# Fitting a minibinder to a DUF2294 family protein

How do you cover a surface that is oily and charged at once? That was the problem posed by our target, a DUF2294 family protein from Actinomycetota. Its largely helical site mixed leucines, a methionine and a tyrosine with glutamates, a lysine and an arginine, and a binder had to bury the first group without leaving the second short of water or partners.

The target sequence: MSDSDSGSAARDLPGDRDADGASVDRALTDAVVRTLRALTGRGATSARGFINGDTAVVVMYDALTEGERNLVRKGHADQVKELRYTYQRAMADEVVPAVEQAVGRRVEAFMSANHVDPDHAVEVFILGDPL

The starting minibinder, 84 residues long: MSDFIKKLTEEEVEAILKVETADELVELVIKKLDSIEDEEEFAMQTVEIAKTAAKLPEDIEKEAKSKLLSYLMKRQGELSALQQ

Co-folded model of the target and the binder:
Amino acid sequence: MSDSDSGSAARDLPGDRDADGASVDRALTDAVVRTLRALTGRGATSARGFINGDTAVVVMYDALTEGERNLVRKGHADQVKELRYTYQRAMADEVVPAVEQAVGRRVEAFMSANHVDPDHAVEVFILGDPL
Amino acid sequence: MSDFIKKLTEEEVEAILKVETADELVELVIKKLDSIEDEEEFAMQTVEIAKTAAKLPEDIEKEAKSKLLSYLMKRQGELSALQQ
Repeated sequence: MSDSDSGSAARDLPGDRDADGASVDRALTDAVVRTLRALTGRGATSARGFINGDTAVVVMYDALTEGERNLVRKGHADQVKELRYTYQRAMADEVVPAVEQAVGRRVEAFMSANHVDPDHAVEVFILGDPL
Repeated sequence: MSDFIKKLTEEEVEAILKVETADELVELVIKKLDSIEDEEEFAMQTVEIAKTAAKLPEDIEKEAKSKLLSYLMKRQGELSALQQ
């Protein structure tokens, strides 16, 4: 709309757009990690999140609970992945609104995957229109 | 106990398969899982219940799962927090 204000590109000052993007990335990441902690009693040890276009991704490291890790060590990795996926589907009612509020955009789709050894989980959001 | 998965007893499997409504299944699952104080055992039994419940009519299993997931996540989280 406002053609007069779009041409800056801010490329000589990349920090403004990078800082805004990094702030939204941190808000996205915090929303996901806090929601997981509230639901499972343990949050990931570390996480990294980013938005690229319409895709928001949060990768969580060390996301399994102690019991889940023990089950993986005892040879039950497939069952742990199924359980995590089931919980992640249920988390949509909690995590999607939190992500929408954090990024200011509607979430059109929410997908999850788990890798249990090493322990990584990923939450992927396809973003739509501004809220 | 390496590689051990605690199975449901035959009585427990039979009780799950005899439910006629999602609410009956929900009550049965909570009654069983409330007695578990070990998070690893809780997670294992949840998986075994889900395998058995998948044999039920889809509408019963789906409604029960929807009603149970908040309880399951909250209870497993509580147990995990207590055990560190």

Every structure and every effect on binding here was computed, not measured.

The binder met the target mainly through two helices. On helix 3, E39, E40, M44 and V47 faced the target between T65 and Q79. On helix 4, L69, L72 and M73 lay against target L39, T86, Y87 and A90, while Q76 hydrogen-bonded to target E68 and Y87, and S80 rested on target T65. Each trial altered the best design so far, which we will call the current lead.

## Trial 1: E40A+G77Q

We began with E40A+G77Q, and predicted affinity worsened. Binder E40 had lain against target G67, N70, L71 and K74, forming a salt bridge with that lysine, while binder G77 only grazed target T40. The variant could not be placed reliably on the target. Losing the salt bridge was a plausible cause, but the new glutamine could have contributed too.

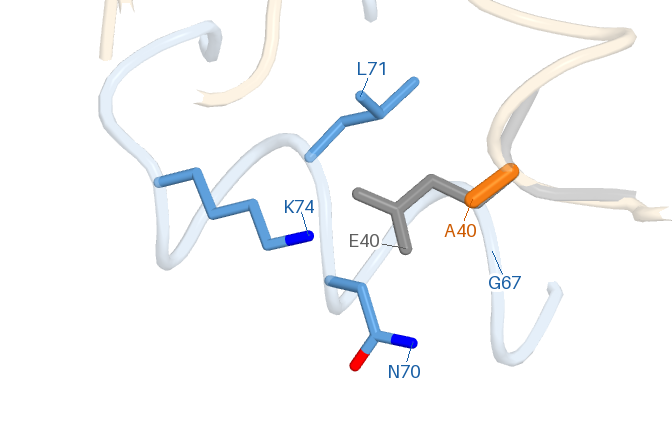
E40A is overlaid on the earlier pose near target G67, N70, L71 and K74, with the old side chain gray, the new one orange and target residues blue. These views use one predicted model apiece and draw its polar contacts as dashes; the text counts only contacts that most of the models share.

## Trial 2: E39L

When we made E39L, predicted binding went down. Binder E39 had hydrogen-bonded to target T65 and the backbone of G67, despite sitting near the like charge of target E68. Leucine could remove that repulsion, but its side chain could make neither bond. With no dependable model of the new complex, we could only infer that the bonds mattered more.

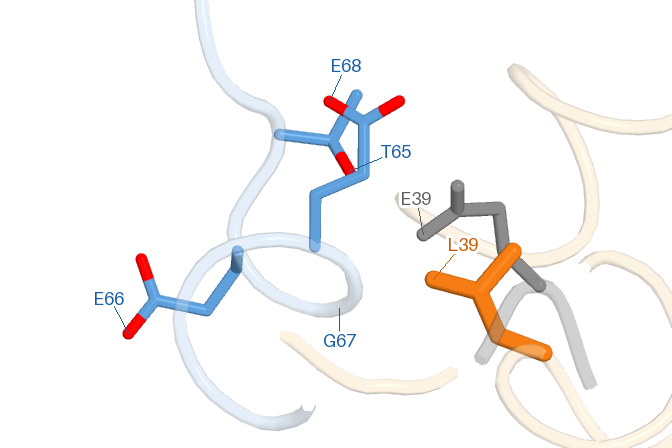
E39L is shown beside target T65, E66, G67 and E68.

## Trial 3: K51R

Given K51R, the binder was expected to bind better. The lysine, on helix 3, had only brushed target Q79, and the arginine held no consistent contact with the target in this model, so the contacts did not explain the gain. K51R was carried forward in the current lead.

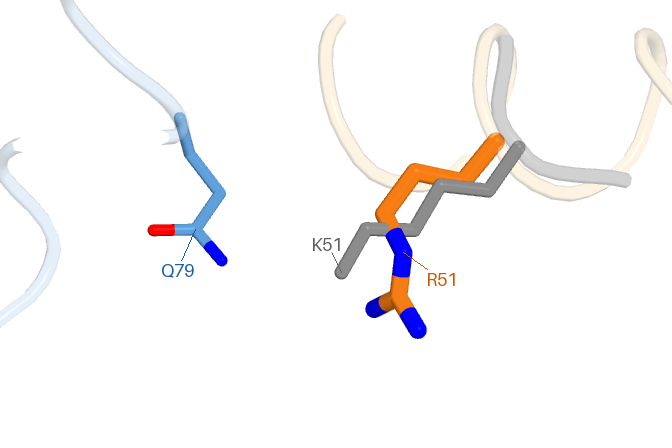
K51R is shown with target Q79.

## Trial 4: M44V

When M44V was introduced, the modelled complex was much weaker. Binder M44 had reached from helix 3 to rest on target L71, and the valine variant found no convincing position on the target. Valine is also nonpolar, but it is short and branches next to the backbone, so it probably lacked the reach of methionine.

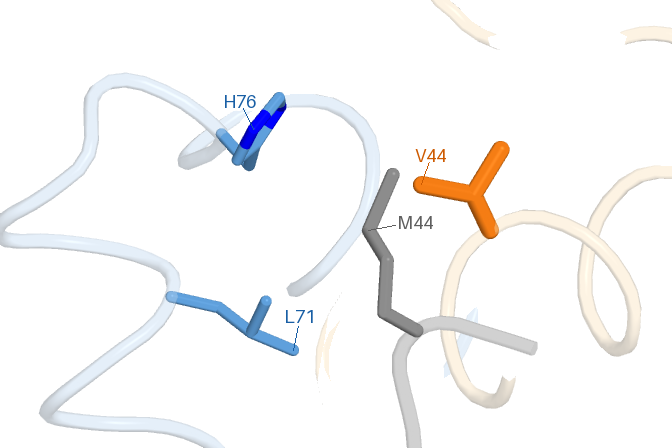
M44V is shown near target L71 and H76.

## Trial 5: E39T

Computed affinity after E39T stood far below that of the current lead, and the binding geometry became uncertain. Threonine can form hydrogen bonds, but its hydroxyl sits close to the backbone and carries no charge. It was probably a poor stand-in for the carboxylate that had reached target T65 and G67.

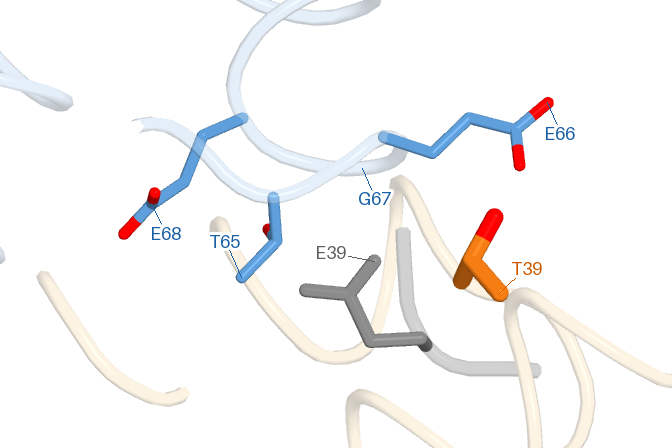
E39T is shown alongside target T65 through E68.

## Trial 6: S80T

Next came S80T, and predicted affinity fell sharply. Binder S80, near the end of helix 4, had nestled against target T65. Threonine kept the hydroxyl and added just a methyl group, yet no reliable complex emerged. That methyl creates a branch at the beta carbon, which may have crowded the contact or strained the helix.

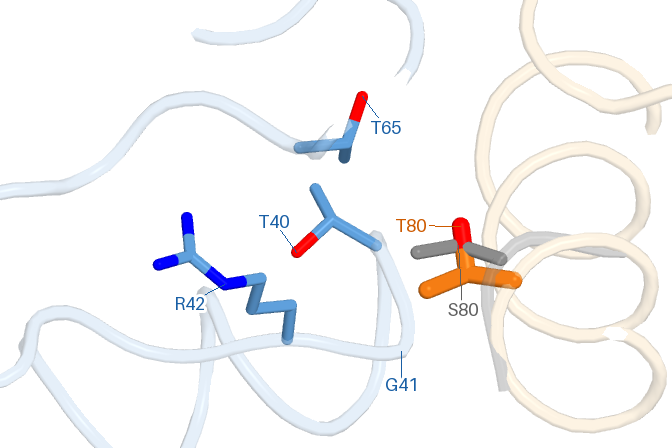
S80T is overlaid on the earlier pose among target T40, G41, R42 and T65.

## Trial 7: E40R

With E40R, predicted binding went down steeply. In the current lead, binder E40 touched target G67 and L71, hydrogen-bonded to N70 and paired with K74. Arginine would put a positive charge beside that lysine, turning attraction into repulsion. This was the likely explanation, although the variant's placement was too uncertain to confirm it.

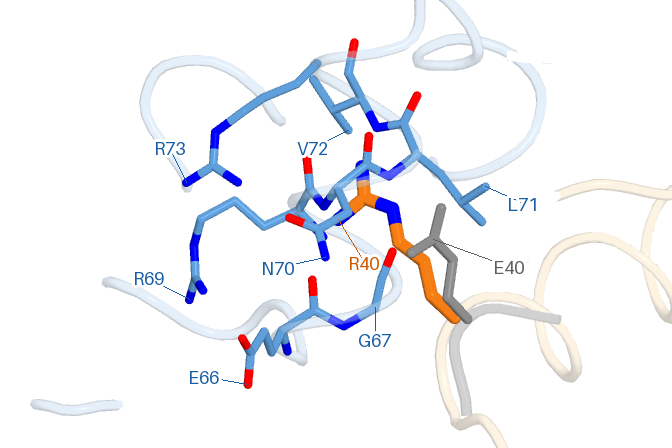
E40R is overlaid on the earlier pose near target G67, N70, L71 and their neighbors.

## Trial 8: S80I

A binder given S80I was expected to bind far worse. The serine's contact with target T65 gave way to a complex that could not be modelled with confidence. Isoleucine shares threonine's beta branch and is bulkier still, so the two results together suggested that this spot disliked bulk close to the backbone.

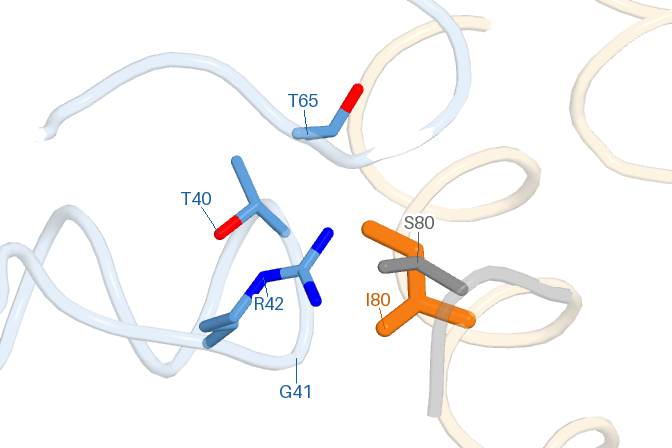
S80I is shown among target T40, G41, R42 and T65.

## Trial 9: E39K

Once E39K was introduced, the predicted complex was much weaker, with no settled arrangement. You might have expected a lysine to suit nearby target E68. But lysine only donates hydrogen bonds, and a backbone NH needs an acceptor. The glutamate's bonds to target T65 and G67 apparently counted for more than matching the neighboring charge.

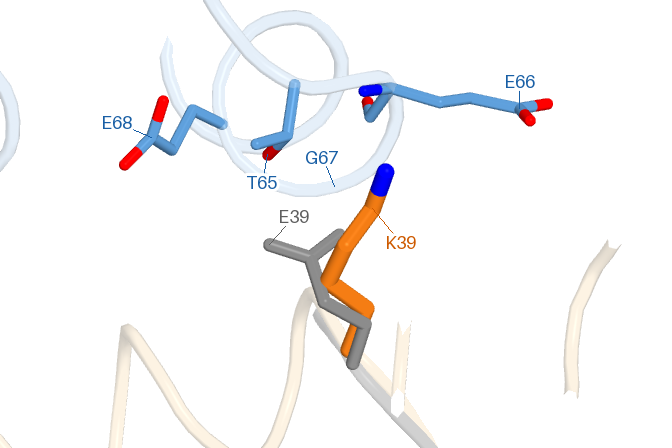
E39K is overlaid on the earlier pose beside target T65 through E68.

## Trial 10: A43I

Modelled affinity after A43I stood far above that of the current lead. The alanine, on helix 3, had scarcely reached target L71 and L83. Isoleucine pressed against both leucines and against target E68, although binder V47 gave up its own contact with L83. The larger side chain seemed to fill an underused hollow and bury more nonpolar surface. A43I joined K51R in the current lead.

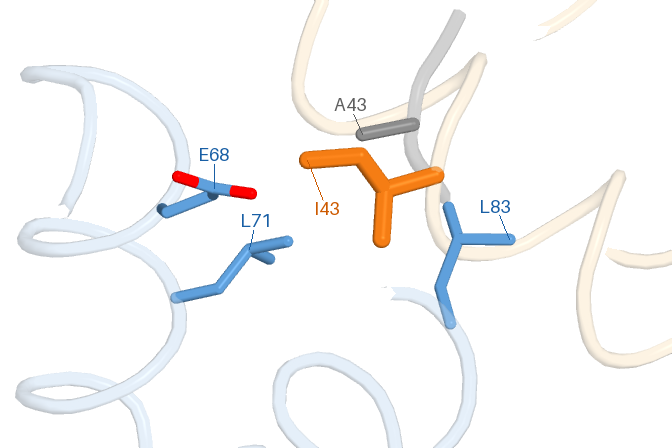
A43I is shown with target E68, L71 and L83.

## Trial 11: I43P

We then tried I43P, and predicted affinity dropped a long way. The isoleucine had been touching target E68, L71 and L83, whereas the proline variant had no trustworthy fit. Proline lacks the backbone NH that a helix uses for hydrogen bonding, so it probably distorted helix 3 as well as giving up packing.

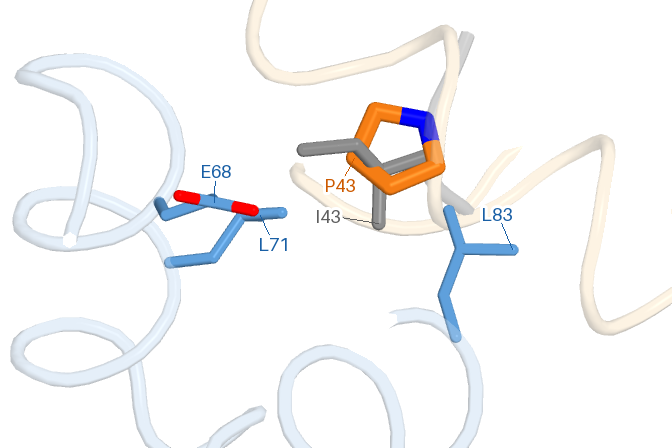
I43P is overlaid on the earlier pose with target E68, L71 and L83.

## Trial 12: I43T

When we made I43T, predicted binding stayed about where it was. Threonine lost the contact with target E68 but kept both L71 and L83. A beta-branched side chain that reached the two leucines was apparently enough, even with a hydroxyl on it. The current lead kept its isoleucine.

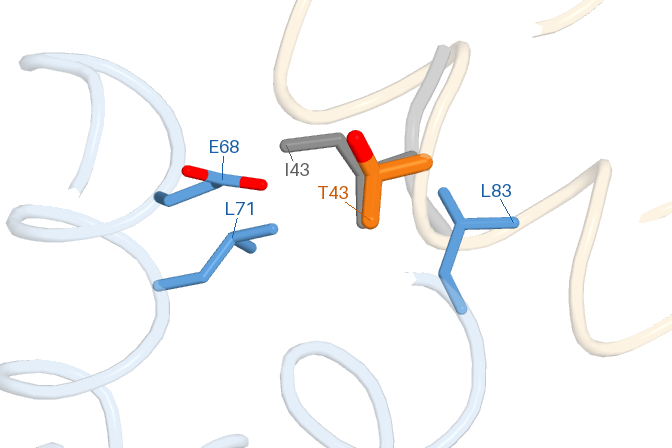
I43T is shown against target E68, L71 and L83.

## Trial 13: M44K

Given M44K, the binder was expected to bind worse. By now binder M44 lay across target L71, H76 and Q79, and lysine retained only L71. Its long carbon chain could partly imitate methionine, but its charged tip probably preferred water. Taken with the valine result, this argued for a side chain both long and nonpolar.

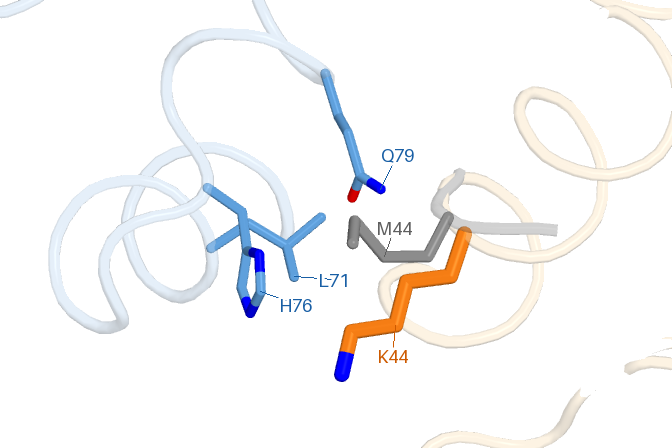
M44K is shown with target L71, H76 and Q79.

## Trial 14: L69P+S70L

When L69P+S70L was introduced, the modelled complex was tighter. On helix 4, binder L69 had rested on target A90, while S70 made no lasting contact. Afterward, the proline lightly touched target T86, Y87 and A90, and the new leucine skimmed target L39 and A90. Such faint contacts did not clearly explain the gain, and neither substitution was tested alone. Both entered the current lead.

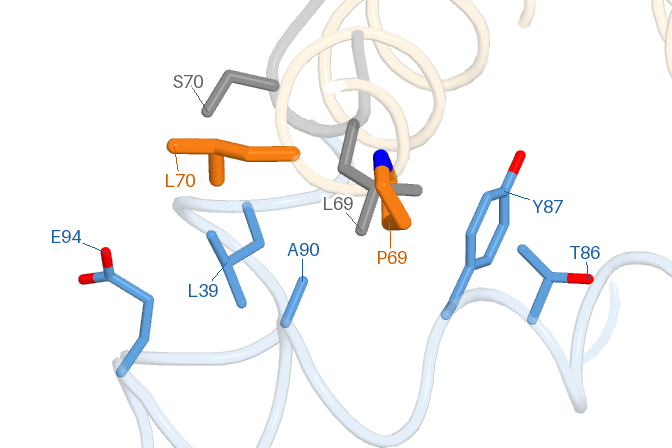
L69P+S70L is shown near target L39, T86, Y87, A90 and E94.

## Trial 15: L72M

Computed affinity after L72M stood roughly level with that of the current lead. Binder L72 had leaned on target Y87. Methionine did the same, and a hydrogen bond involving the backbone appeared between the two residues, without evident benefit. Either nonpolar side chain seemed able to cover the tyrosine, and the leucine stayed.

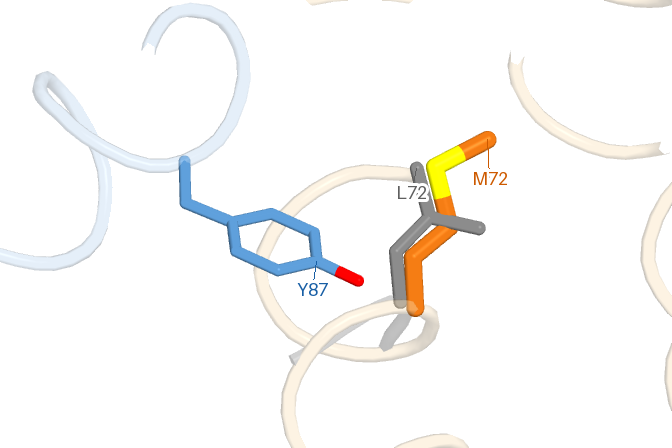
L72M is shown against target Y87.

## Trial 16: E39R+E40Q

We moved to E39R+E40Q, and predicted affinity worsened greatly. The binder's two glutamates had supplied hydrogen bonds to target T65, G67 and N70 and the salt bridge to K74. Without them, no credible binding arrangement was found. Arginine is a poor acceptor and glutamine cannot form a salt bridge, so either or both may have been responsible.

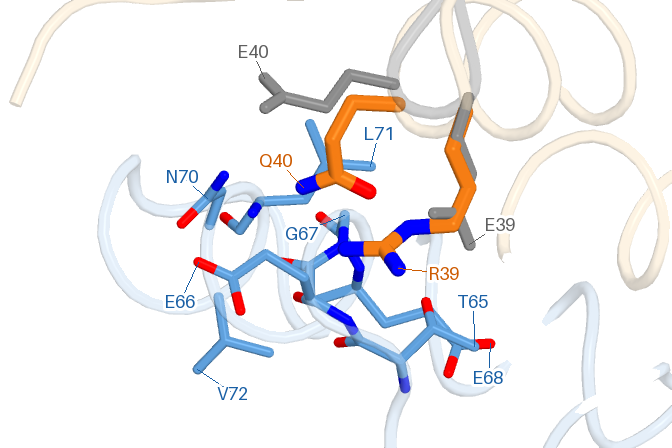
E39R+E40Q is overlaid on the earlier pose near target T65, G67, E68, N70 and L71.

## Trial 17: F4E+S80E

With F4E+S80E, predicted binding held about steady. Binder F4, in a loop, had begun with a backbone hydrogen bond to target H76, but by now neither it nor its replacement engaged the target consistently. Binder E80 kept the contact with target T65 and added packing and a salt bridge with R42. The pair brought no net gain and was not kept, but it suggested that position 80 could take a longer side chain with no beta branch.

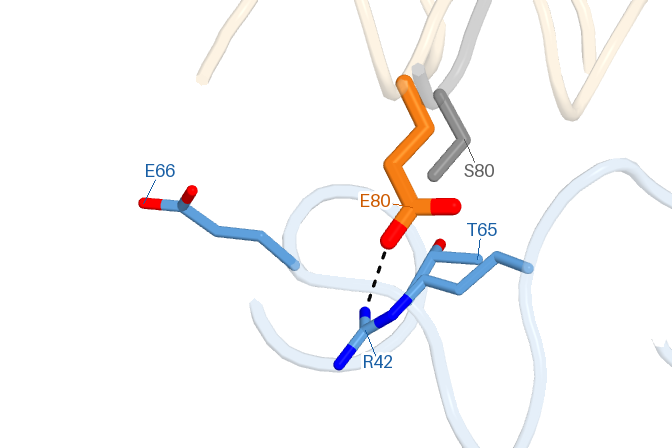
S80E is shown with target R42, T65 and E66.

## Trial 18: F4E+D59E

A binder given F4E+D59E was expected to bind much as before. Neither binder position, one in the loop and one on helix 4, kept up a contact with the target before or after the change. That fitted the neutral result, and the current lead was unchanged.

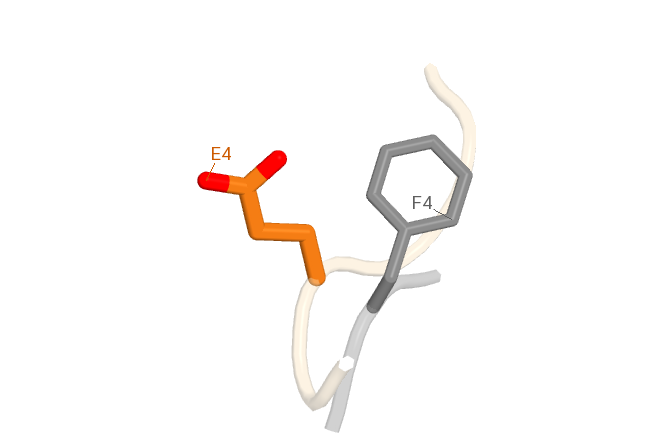
F4E is shown with no target residue close enough to draw.

## The resulting design

The best design overall came from trial 14 and carried A43I+K51R+L69P+S70L. It was predicted to bind far better than the starting design, with a confidently modelled interface.

Its sequence: MSDFIKKLTEEEVEAILKVETADELVELVIKKLDSIEDEEEFIMQTVEIARTAAKLPEDIEKEAKSKLPLYLMKRQGELSALQQ

In this model, binder R51 formed a salt bridge with target E82, which had not been evident when the arginine first arrived. Binder T46 rested on target L83, V47 on Q79 and E82, and D3 on K74.

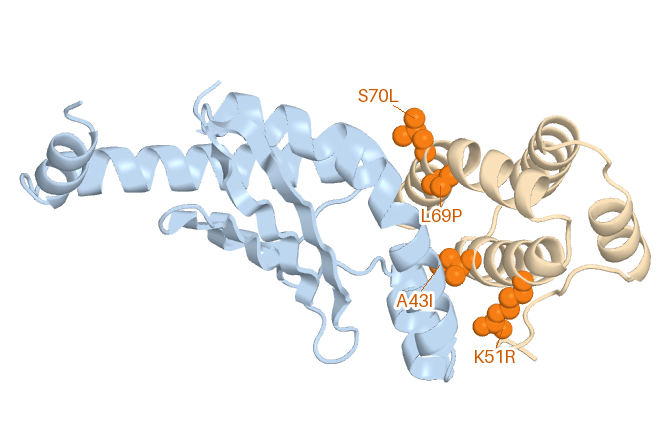
The whole final complex is shown with the target pale blue, the binder pale orange and side chains that differ from the start as orange spheres.

## What this target wants from a binder

The predictions favored glutamates at binder positions 39 and 40, the first to hydrogen-bond with target T65 and G67, the second to engage N70 and K74. Beside them, they favored isoleucine or threonine at 43 to reach target L71 and L83, and a long, nonpolar methionine at 44 to span L71, H76 and Q79. Arginine was preferred to lysine at 51, possibly for its access to target E82.

On helix 4, leucine or methionine at 72 served to cover target Y87. Binder M73 lay on target L39, Y87, A90 and M91, and binder Q76 bonded to E68 and Y87, though neither was varied. Proline at 69 and leucine at 70 were favored as a pair. Position 80 suited serine and, in a double substitution, tolerated glutamate.

The predictions argued against replacing either glutamate at 39 or 40, notably with a positive charge, and against proline at 43, a short or charged side chain at 44, and beta branching at 80.